Student: The target is a ribbon-helix-helix domain-containing protein from an unclassified Azospirillum: MKTNKIAIVFTLCETPMTVELEEEFWDGLQDVAACQNTDLATLVERLNCRRGAESLTSALRMFAISYYRSAAKAQESGAVLLRAN

The starting antibody Fv, with each chain numbered sequentially, is: VH: DVQLQESGPSLVKPSQTLSLTCSVTGDSVTSYKWSWIRKFPGNRLEYMGYVNPVGTTYYNPSLKSRISITRDTSKNQYYLDLNSVTTEDTATYYCANINRDYWGQGTLVTVSA VL: DIVLTQSPATLSVTPGNSVSLSCRASQSIYKFLHWYQQKSHESPRLLIKFISESVSGIPSRFSGSGSGTDFTLSINSVETEDFGMYFCQQDVQWPYTFGGGTKLEIK

Here is the predicted structure of the unmutated complex.
Amino acid sequence: MKTNKIAIVFTLCETPMTVELEEEFWDGLQDVAACQNTDLATLVERLNCRRGAESLTSALRMFAISYYRSAAKAQESGAVLLRAN
Amino acid sequence: DVQLQESGPSLVKPSQTLSLTCSVTGDSVTSYKWSWIRKFPGNRLEYMGYVNPVGTTYYNPSLKSRISITRDTSKNQYYLDLNSVTTEDTATYYCANINRDYWGQGTLVTVSA
Amino acid sequence: DIVLTQSPATLSVTPGNSVSLSCRASQSIYKFLHWYQQKSHESPRLLIKFISESVSGIPSRFSGSGSGTDFTLSINSVETEDFGMYFCQQDVQWPYTFGGGTKLEIK
């Protein structure tokens, strides 16, 4: 059994799509979904529809990274990034 | 090798603030997500909230503005404050890192006059 | 919030027999379904992650199956140390939620 990635199949725009990411990236996307008061599948669907030529997996990795960079930057400037609810 | 230990009062009066500490050894409170989870009488579990690696907190809407989770990276601890408690907040409280399946032993907090 | 409904609430079994515990979600949670065991006076322990992924140190008699909204934890040949509470948990949507639990007890 491979232990460094988890594959999830989403039905996106009527097409099944497999997303294979490390658990750490799934954790980040869960944080984004929680911050946006949405579910993970809705987040994935939105990014799939807006990714352009980039692979879905790559778009999701970059989105999780961008979230953490923005959160770290907000903490440094004294802005409260978010208290969920 | 990783250990989590809850500490704090076992009895709190209604309307007071419940304050708990989770002391972590063997890993950093800045790694992964660090959560507070409670189990009510009758075995119902509630995911109360967590703090992520960059210090952002997420709180269960059921707790509204009553909950606060903070951390002290120099002491490698994170904290739960639950304001305005009622007898319905009587539960066993766990600190946990769900990602790695690390749990404290749990501490029973009774809210009673 | 996503509701996880576990059934039965209590399951009585003779050691050596096999059992299945049900968890049903109020909406699709894809593969974001995890199973925990909690014995008396102990903290929860992860048994199965992502519906069916094995967890290091967990006996192979525990297995998971299902999809979307309908999930099953199977225990092949129940042993006496398996008695206790079993919870399913979702982490697709915040707030993350647990099922109401199934108590596995000796018949």
């Amino acid at each position: 059994m491979k232990t460094n990635k988890i594959a999830i199949v989403f039905t996106l725009c009527e097409t099944p799509m497999t997303v294979e990411l490390e658990e750490e990236f799934w954790d980040g996307l869960q944080d984004v979904a929680a911050c946006q008061n949405t579910d993970l599948a809705t987040l994935v669907e939105r990014l799939n529809c807006r990714r352009g030529a980039e692979s879905l997996t790559s778009a999701l990795r970059m989105f999780a990274i961008s979230y953490y960079r923005s959160a770290a930057k907000a903490q440094e400037s004294g802005a409260v990034l978010l208290r969920a609810n | 090798d990783v250990q989590l230990q809850e500490s704090g009062p076992s009895l709190v009066k209604p309307s007071q603030t419940l304050s708990l500490t989770c002391s972590v050894t063997g890993d950093s409170v800045t790694s992964y997500k660090w959560s507070w989870i409670r189990k009510f009488p009758g075995n119902r579990l509630e995911y109360m909230g967590y703090v992520n690696p960059v210090g952002t907190t997420y709180y269960n809407p059921s707790l509204k503005s009553r909950i606060s989770i903070t951390r002290d990276t120099s002491k490698n601890q994170y904290y739960l404050d639950l304001n305005s408690v009622t007898t319905e907040d009587t539960a066993t409280y766990y600190c946990a890192n769900i990602n790695r399946d690390y749990w404290g032993q749990g501490t029973l907090v009774t809210v009673s006059a | 919030d996503i509701v996880l409904t576990q059934s039965p609430a209590t399951l009585s079994v003779t050691p050596g027999n096999s059992v299945s515990l049900s968890c049903r979600a109020s909406q699709s949670i894809y593969k974001f379904l995890h199973w925990y065991q909690q014995k008396s006076h102990e903290s929860p322990r992860l048994l199965i992650k992502f519906i069916s992924e094995s967890v290091s140190g967990i006996p192979s008699r525990f297995s998971g199956s299902g999809s979307g909204t309908d999930f099953t934890l199977s225990i092949n040949s129940v042993e006496t140390e398996d008695f206790g509470m079993y919870f399913c948990q979702q982490d697709v949507q915040w707030p993350y939620t647990f099922g109401g639990g199934t108590k596995l007890e000796i018949k």

Tutor: All the structures and shifts in binding we discuss come from computation, not measurement.

Student: What does tyrosine in place of light Phe32, in CDR-L1, do?

Tutor: Predicted binding is about the same. The phenylalanine lies against the target's Ile8, Trp26 and Leu40. Tyrosine keeps Ile8 and Leu40 but loses Trp26, and light Lys31 lets go of the target, while heavy Asn99 gains a hydrogen bond to Glu23. The starting design remains our reference.

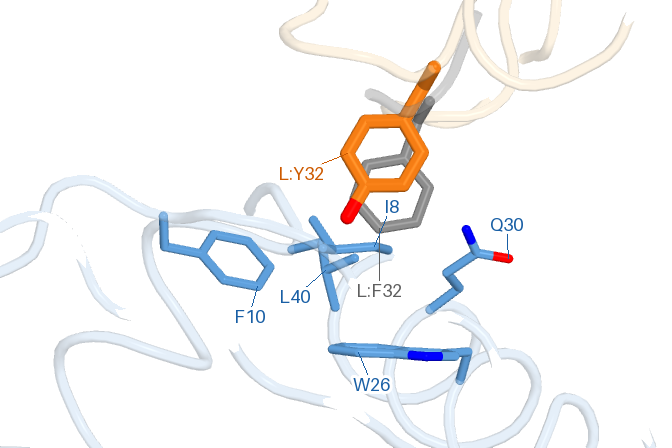
Tyrosine (orange) in place of light Phe32 (gray), with target Ile8, Phe10, Trp26, Gln30 and Leu40 in blue. The close-ups each come from a single predicted structure, whose polar contacts are dashed; the text counts only contacts that most of the models share.

Student: And leucine in place of heavy Thr57, in CDR-H2?

Tutor: That is computed to be roughly neutral, so it is left out. Threonine only grazes the target's Ala84, whereas leucine rests against Leu82. The new hydrophobic contact may be offset by lost hydrogen bonds to the target's Gln30 and Leu40 backbone.

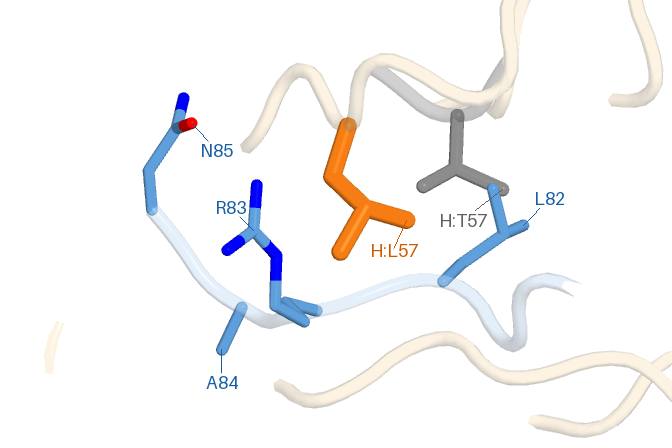
Leucine in place of heavy Thr57, with target residues Leu82 through Asn85.

Student: What about histidine in place of heavy Lys33, in CDR-H1?

Tutor: Predicted binding is far weaker. The lysine touches the target's Asp27, hydrogen-bonds to Gln30 and forms a salt bridge with Asp31. The mutant cannot be placed reliably, so its contacts are unknown. Histidine is shorter and mostly uncharged, which probably suits this acidic patch poorly.

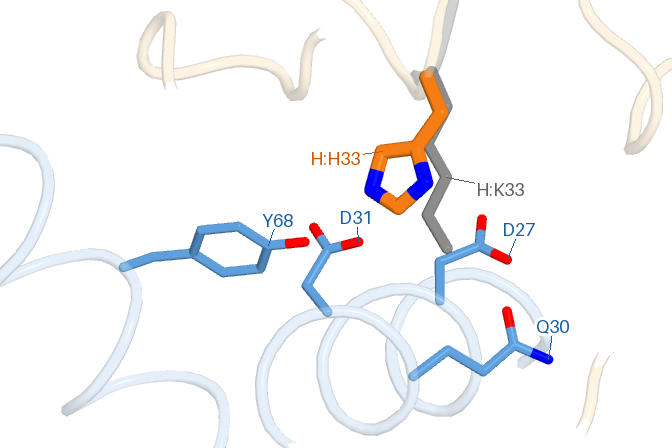
Histidine in place of heavy Lys33, overlaid on the reference pose, with target Asp27, Gln30, Asp31 and Tyr68.

Student: How does leucine in place of light Phe50, in CDR-L2, fare?

Tutor: It is expected to make little difference, and phenylalanine stays. The ring sits against the target's Ile6 and Glu23, while leucine just brushes Ile6 and Ile8. Light Lys49 loses its salt bridge to Glu23, but heavy Asn99 gains a hydrogen bond there, perhaps compensating.

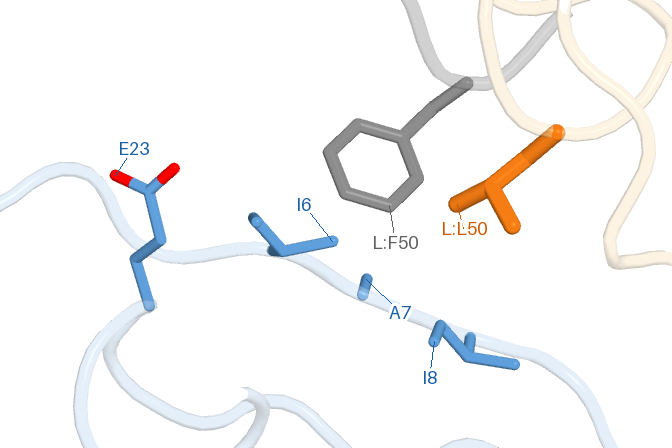
Leucine in place of light Phe50, with target Ile6, Ala7, Ile8 and Glu23.

Student: What happens with isoleucine in place of light Glu53, in the same loop?

Tutor: Predicted binding is stronger, and this mutant becomes the reference. Glutamate has no stable target contact, and isoleucine only skims the target's Ile6. Hydrogen bonds from heavy Lys33 to Gln30 and heavy Asn99 to Asp27 actually disappear, so contacts hardly explain the gain. Removing a negative charge near a hydrophobic strand and the acidic Glu23 is one possibility.

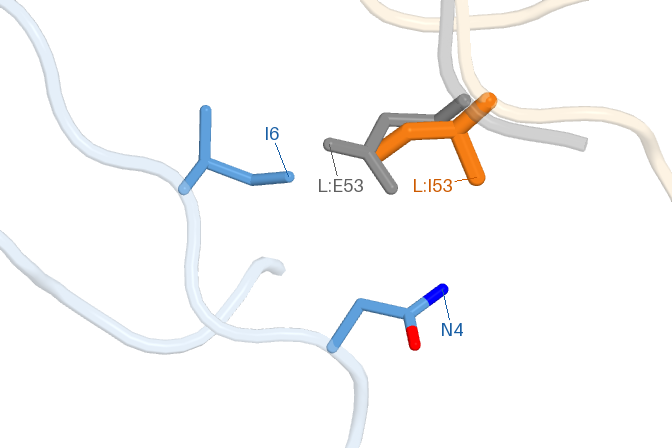
Isoleucine in place of light Glu53, the earlier binder overlaid on the new pose, with target Asn4 and Ile6.

Student: And phenylalanine in place of light Asp91, in CDR-L3?

Tutor: Computed binding hardly moves, so the reference stands. Aspartate bonds to the target's Gln30 through both backbone and side chain. Phenylalanine keeps the backbone hydrogen bond and lays its ring against Gln30, apparently an even trade.

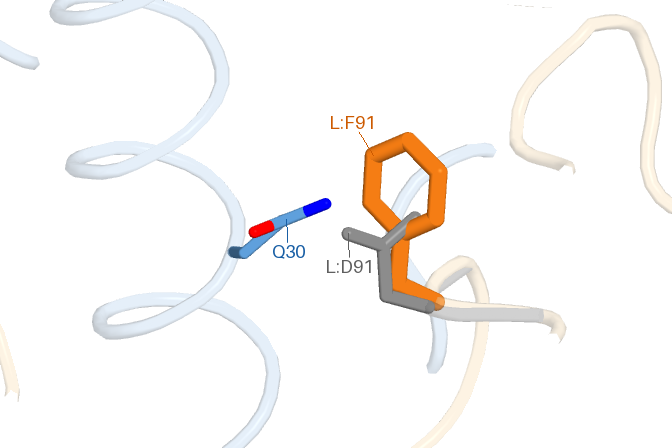
Phenylalanine in place of light Asp91, with target Gln30.

Student: What does asparagine in place of heavy Lys33 do?

Tutor: It is computed to be very unfavorable. In the current reference, the lysine has only glancing contact with the target's Asp27, Gln30 and Asp31. The mutant docks differently, with asparagine hydrogen-bonding to Asp39 and Thr42. Together with the histidine result, this suggests that a long, positive side chain helps hold the antibody at the acidic patch.

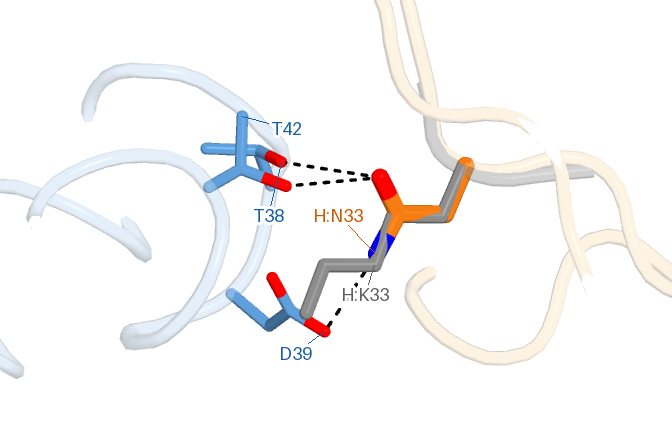
Asparagine in place of heavy Lys33, the earlier binder overlaid on the new pose, with target Thr38, Asp39 and Thr42.

Student: What about threonine in place of heavy Pro53, in CDR-H2?

Tutor: Predicted binding is essentially unchanged. Neither residue makes lasting contact with the target, and proline stays.

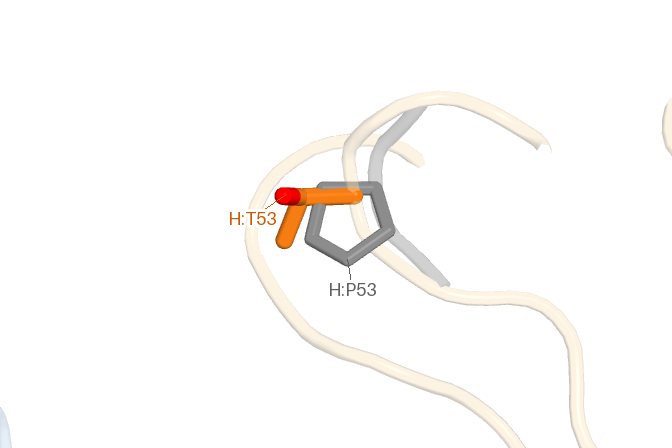
Threonine in place of heavy Pro53, with no target residue near enough to show.

Student: And asparagine in place of light Gln93, in CDR-L3?

Tutor: Predicted binding is much stronger, making this the new reference, with light Ile53 retained. Glutamine simply leans on the target's Asp39. Asparagine keeps that contact and adds hydrogen bonds to Asp39 and the backbone of Leu40. Being one carbon shorter, it probably holds its amide at a better distance from this target loop. Light Val92 also settles against Leu40, and heavy Asn99 regains its bond to Asp27.

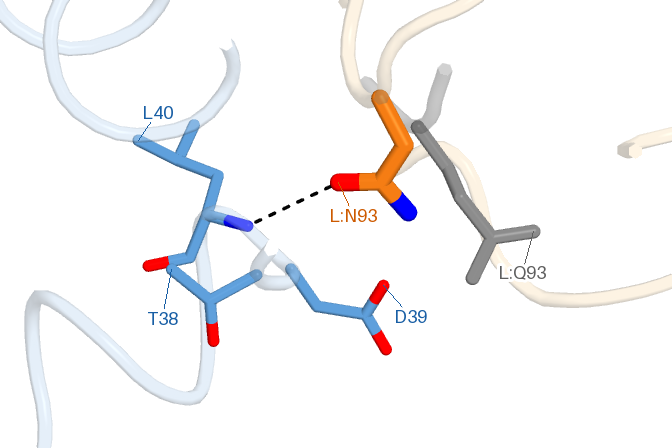
Asparagine in place of light Gln93, with target Thr38, Asp39 and Leu40.

Student: How does phenylalanine in place of heavy Asn52, in CDR-H2, fare?

Tutor: It is expected to hurt. Asparagine touches and hydrogen-bonds to the target's Asp31. Phenylalanine still touches Asp31 and reaches Tyr67 and Tyr68, but cannot supply that bond. Heavy Lys33 gains a salt bridge to Asp31 while losing its bond to the Asp27 backbone. The extra aromatic contact seems not to repay the loss of a donor beside a carboxylate.

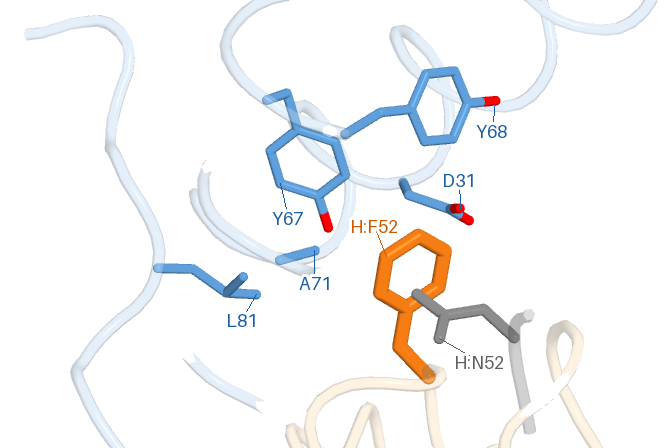
Phenylalanine in place of heavy Asn52, with target Asp31, Tyr67, Tyr68, Ala71 and Leu81.

Student: What happens with tryptophan in place of light Lys49, in the framework?

Tutor: Predicted binding is far weaker. Lysine forms a salt bridge with the target's Glu23, whereas tryptophan merely rests against it. Heavy Lys33 also loses its bond to the Asp27 backbone. Putting a bulky, neutral ring where the glutamate had a charged partner is the likely cost.

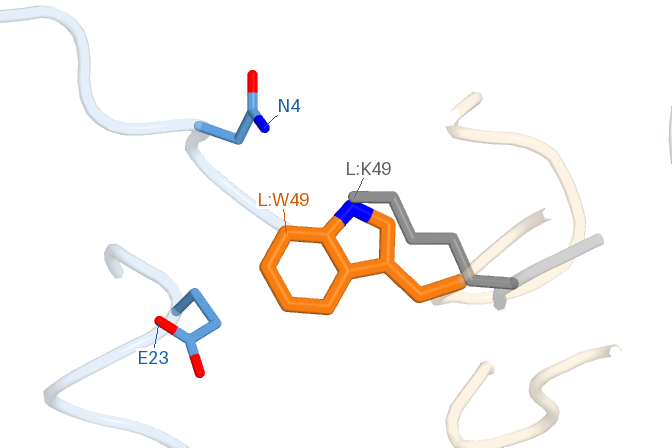
Tryptophan in place of light Lys49, with target Asn4 and Glu23.

Student: And arginine in place of heavy Pro53?

Tutor: That is computed to be about neutral, so proline stays. Arginine reaches the target's Tyr68, which proline does not, and light Ile53 picks up Asn4. However, heavy Lys33 loses contacts with Asp31 and the Asp27 backbone. As with threonine, the position appears tolerant.

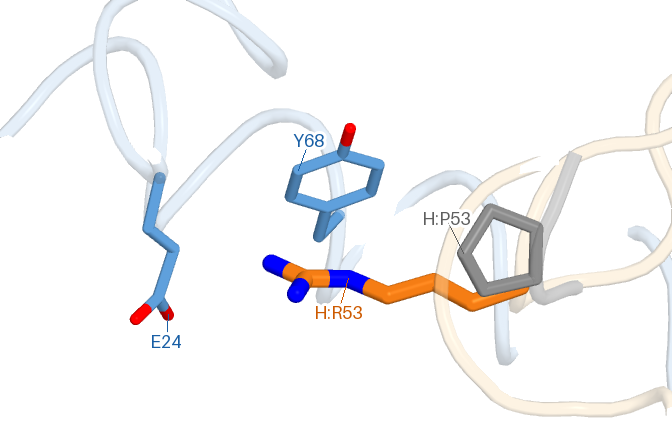
Arginine in place of heavy Pro53, with target Glu24 and Tyr68.

Student: What about valine in place of light Phe50?

Tutor: It is expected to hurt badly. Valine keeps the ring's contact with the target's Ile6 but loses Glu23, and the heavy chain's contacts around Asp27 and Asp31 rearrange. Leucine also lost Glu23 with no predicted penalty, albeit in an earlier reference, so that loss alone is no explanation. Valine may be too short, or its branching near the backbone may fit poorly.

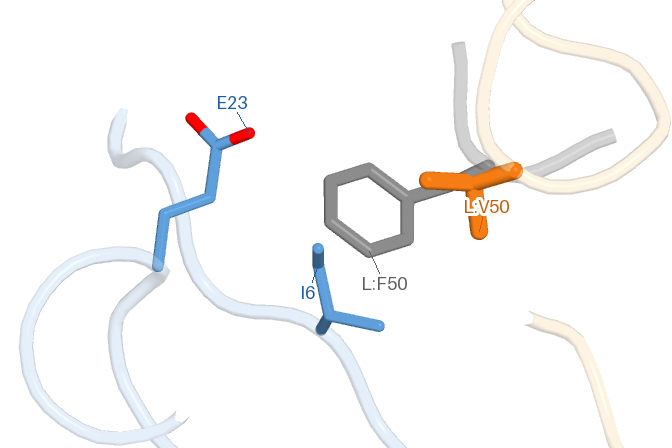
Valine in place of light Phe50, with target Ile6 and Glu23.

Student: What does threonine in place of light Phe32 do?

Tutor: Predicted binding is much weaker. In this reference, the ring nestles among the target's Ile8, Trp26, Gln30 and Leu40. No trustworthy arrangement emerges for the mutant. Since tyrosine was tolerated, I infer that this largely hydrophobic patch needs a bulky ring, which a small polar residue cannot replace.

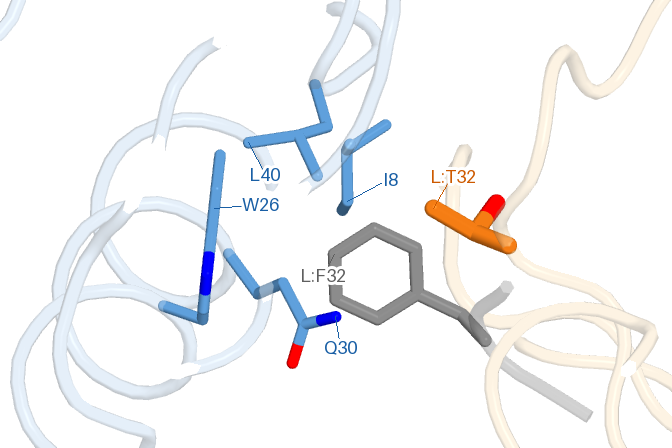
Threonine in place of light Phe32, with target Ile8, Trp26, Gln30 and Leu40.

Student: And threonine in place of heavy Val54, in CDR-H2?

Tutor: The change is computed to be unfavorable. Valine covers the target's Ala71 and Ala72, while threonine keeps only Ala71. Hydrogen bonds from heavy Tyr58 to Tyr67 and heavy Lys33 to the Asp27 backbone go too. The two side chains are similar in shape, so the hydroxyl probably suits these alanines less well than a methyl does.

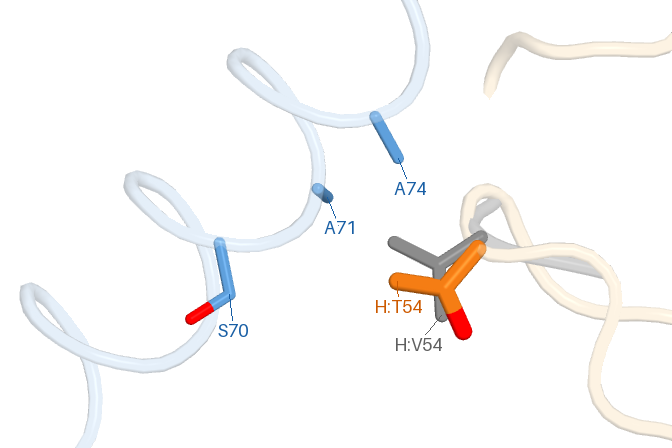
Threonine in place of heavy Val54, the earlier binder overlaid on the new pose, with target Ser70, Ala71 and Ala74.

Student: How about aspartate in place of light Ser52, in CDR-L2?

Tutor: Predicted binding stays about level, and the reference is unchanged. Neither side chain engages the target consistently, so the added charge seems to matter little here.

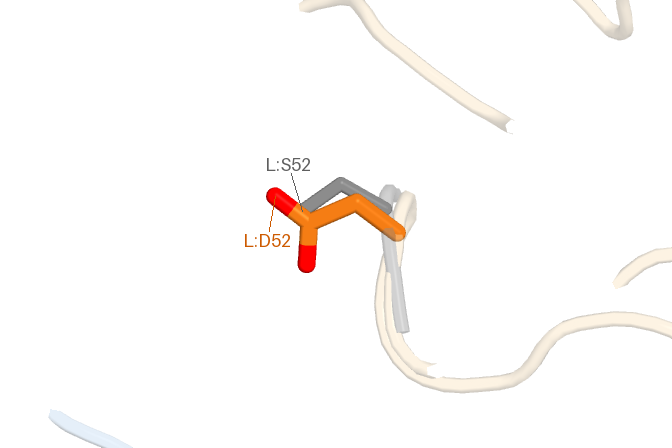
Aspartate in place of light Ser52, with no target residue near enough to show.

Student: Which design is best overall?

Tutor: The one with isoleucine in place of light Glu53 and asparagine in place of light Gln93. Its predicted binding is far stronger than the starting design's, and its interface is modelled with confidence. The sequence is: VH: DVQLQESGPSLVKPSQTLSLTCSVTGDSVTSYKWSWIRKFPGNRLEYMGYVNPVGTTYYNPSLKSRISITRDTSKNQYYLDLNSVTTEDTATYYCANINRDYWGQGTLVTVSA VL: DIVLTQSPATLSVTPGNSVSLSCRASQSIYKFLHWYQQKSHESPRLLIKFISISVSGIPSRFSGSGSGTDFTLSINSVETEDFGMYFCQQDVNWPYTFGGGTKLEIK

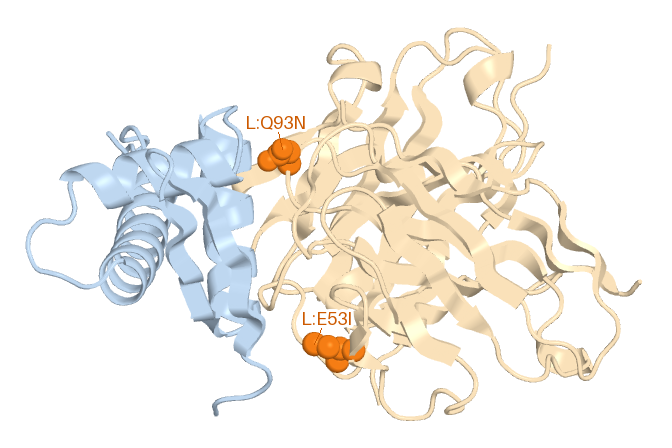
The whole final complex, with the target in pale blue, the binder in pale orange and the changed side chains as orange spheres.

Student: So what does this target want from a binder?

Tutor: The predictions favor positive and hydrogen-bonding partners for its acidic residues: lysine at heavy 33 for Asp27 and Asp31, asparagine at heavy 52 for Asp31, and lysine at light 49 for Glu23. The target's Asp39 and Leu40 backbone suit a short amide at light 93.

Its hydrophobic surfaces favor an aromatic ring at light 32 against Ile8 and Leu40, phenylalanine or possibly leucine at light 50 by Ile6, and valine at heavy 54 over Ala71 and Ala72. Isoleucine is preferred to glutamate at light 53, for less certain reasons. Heavy 53 and 57 and light 52 and 91 tolerate the changes tried, with no predicted gain.

The predictions argue against giving up either lysine, shrinking light 32 or 50 to threonine or valine respectively, making heavy 54 polar, or trading the hydrogen bond at heavy 52 for aromatic bulk.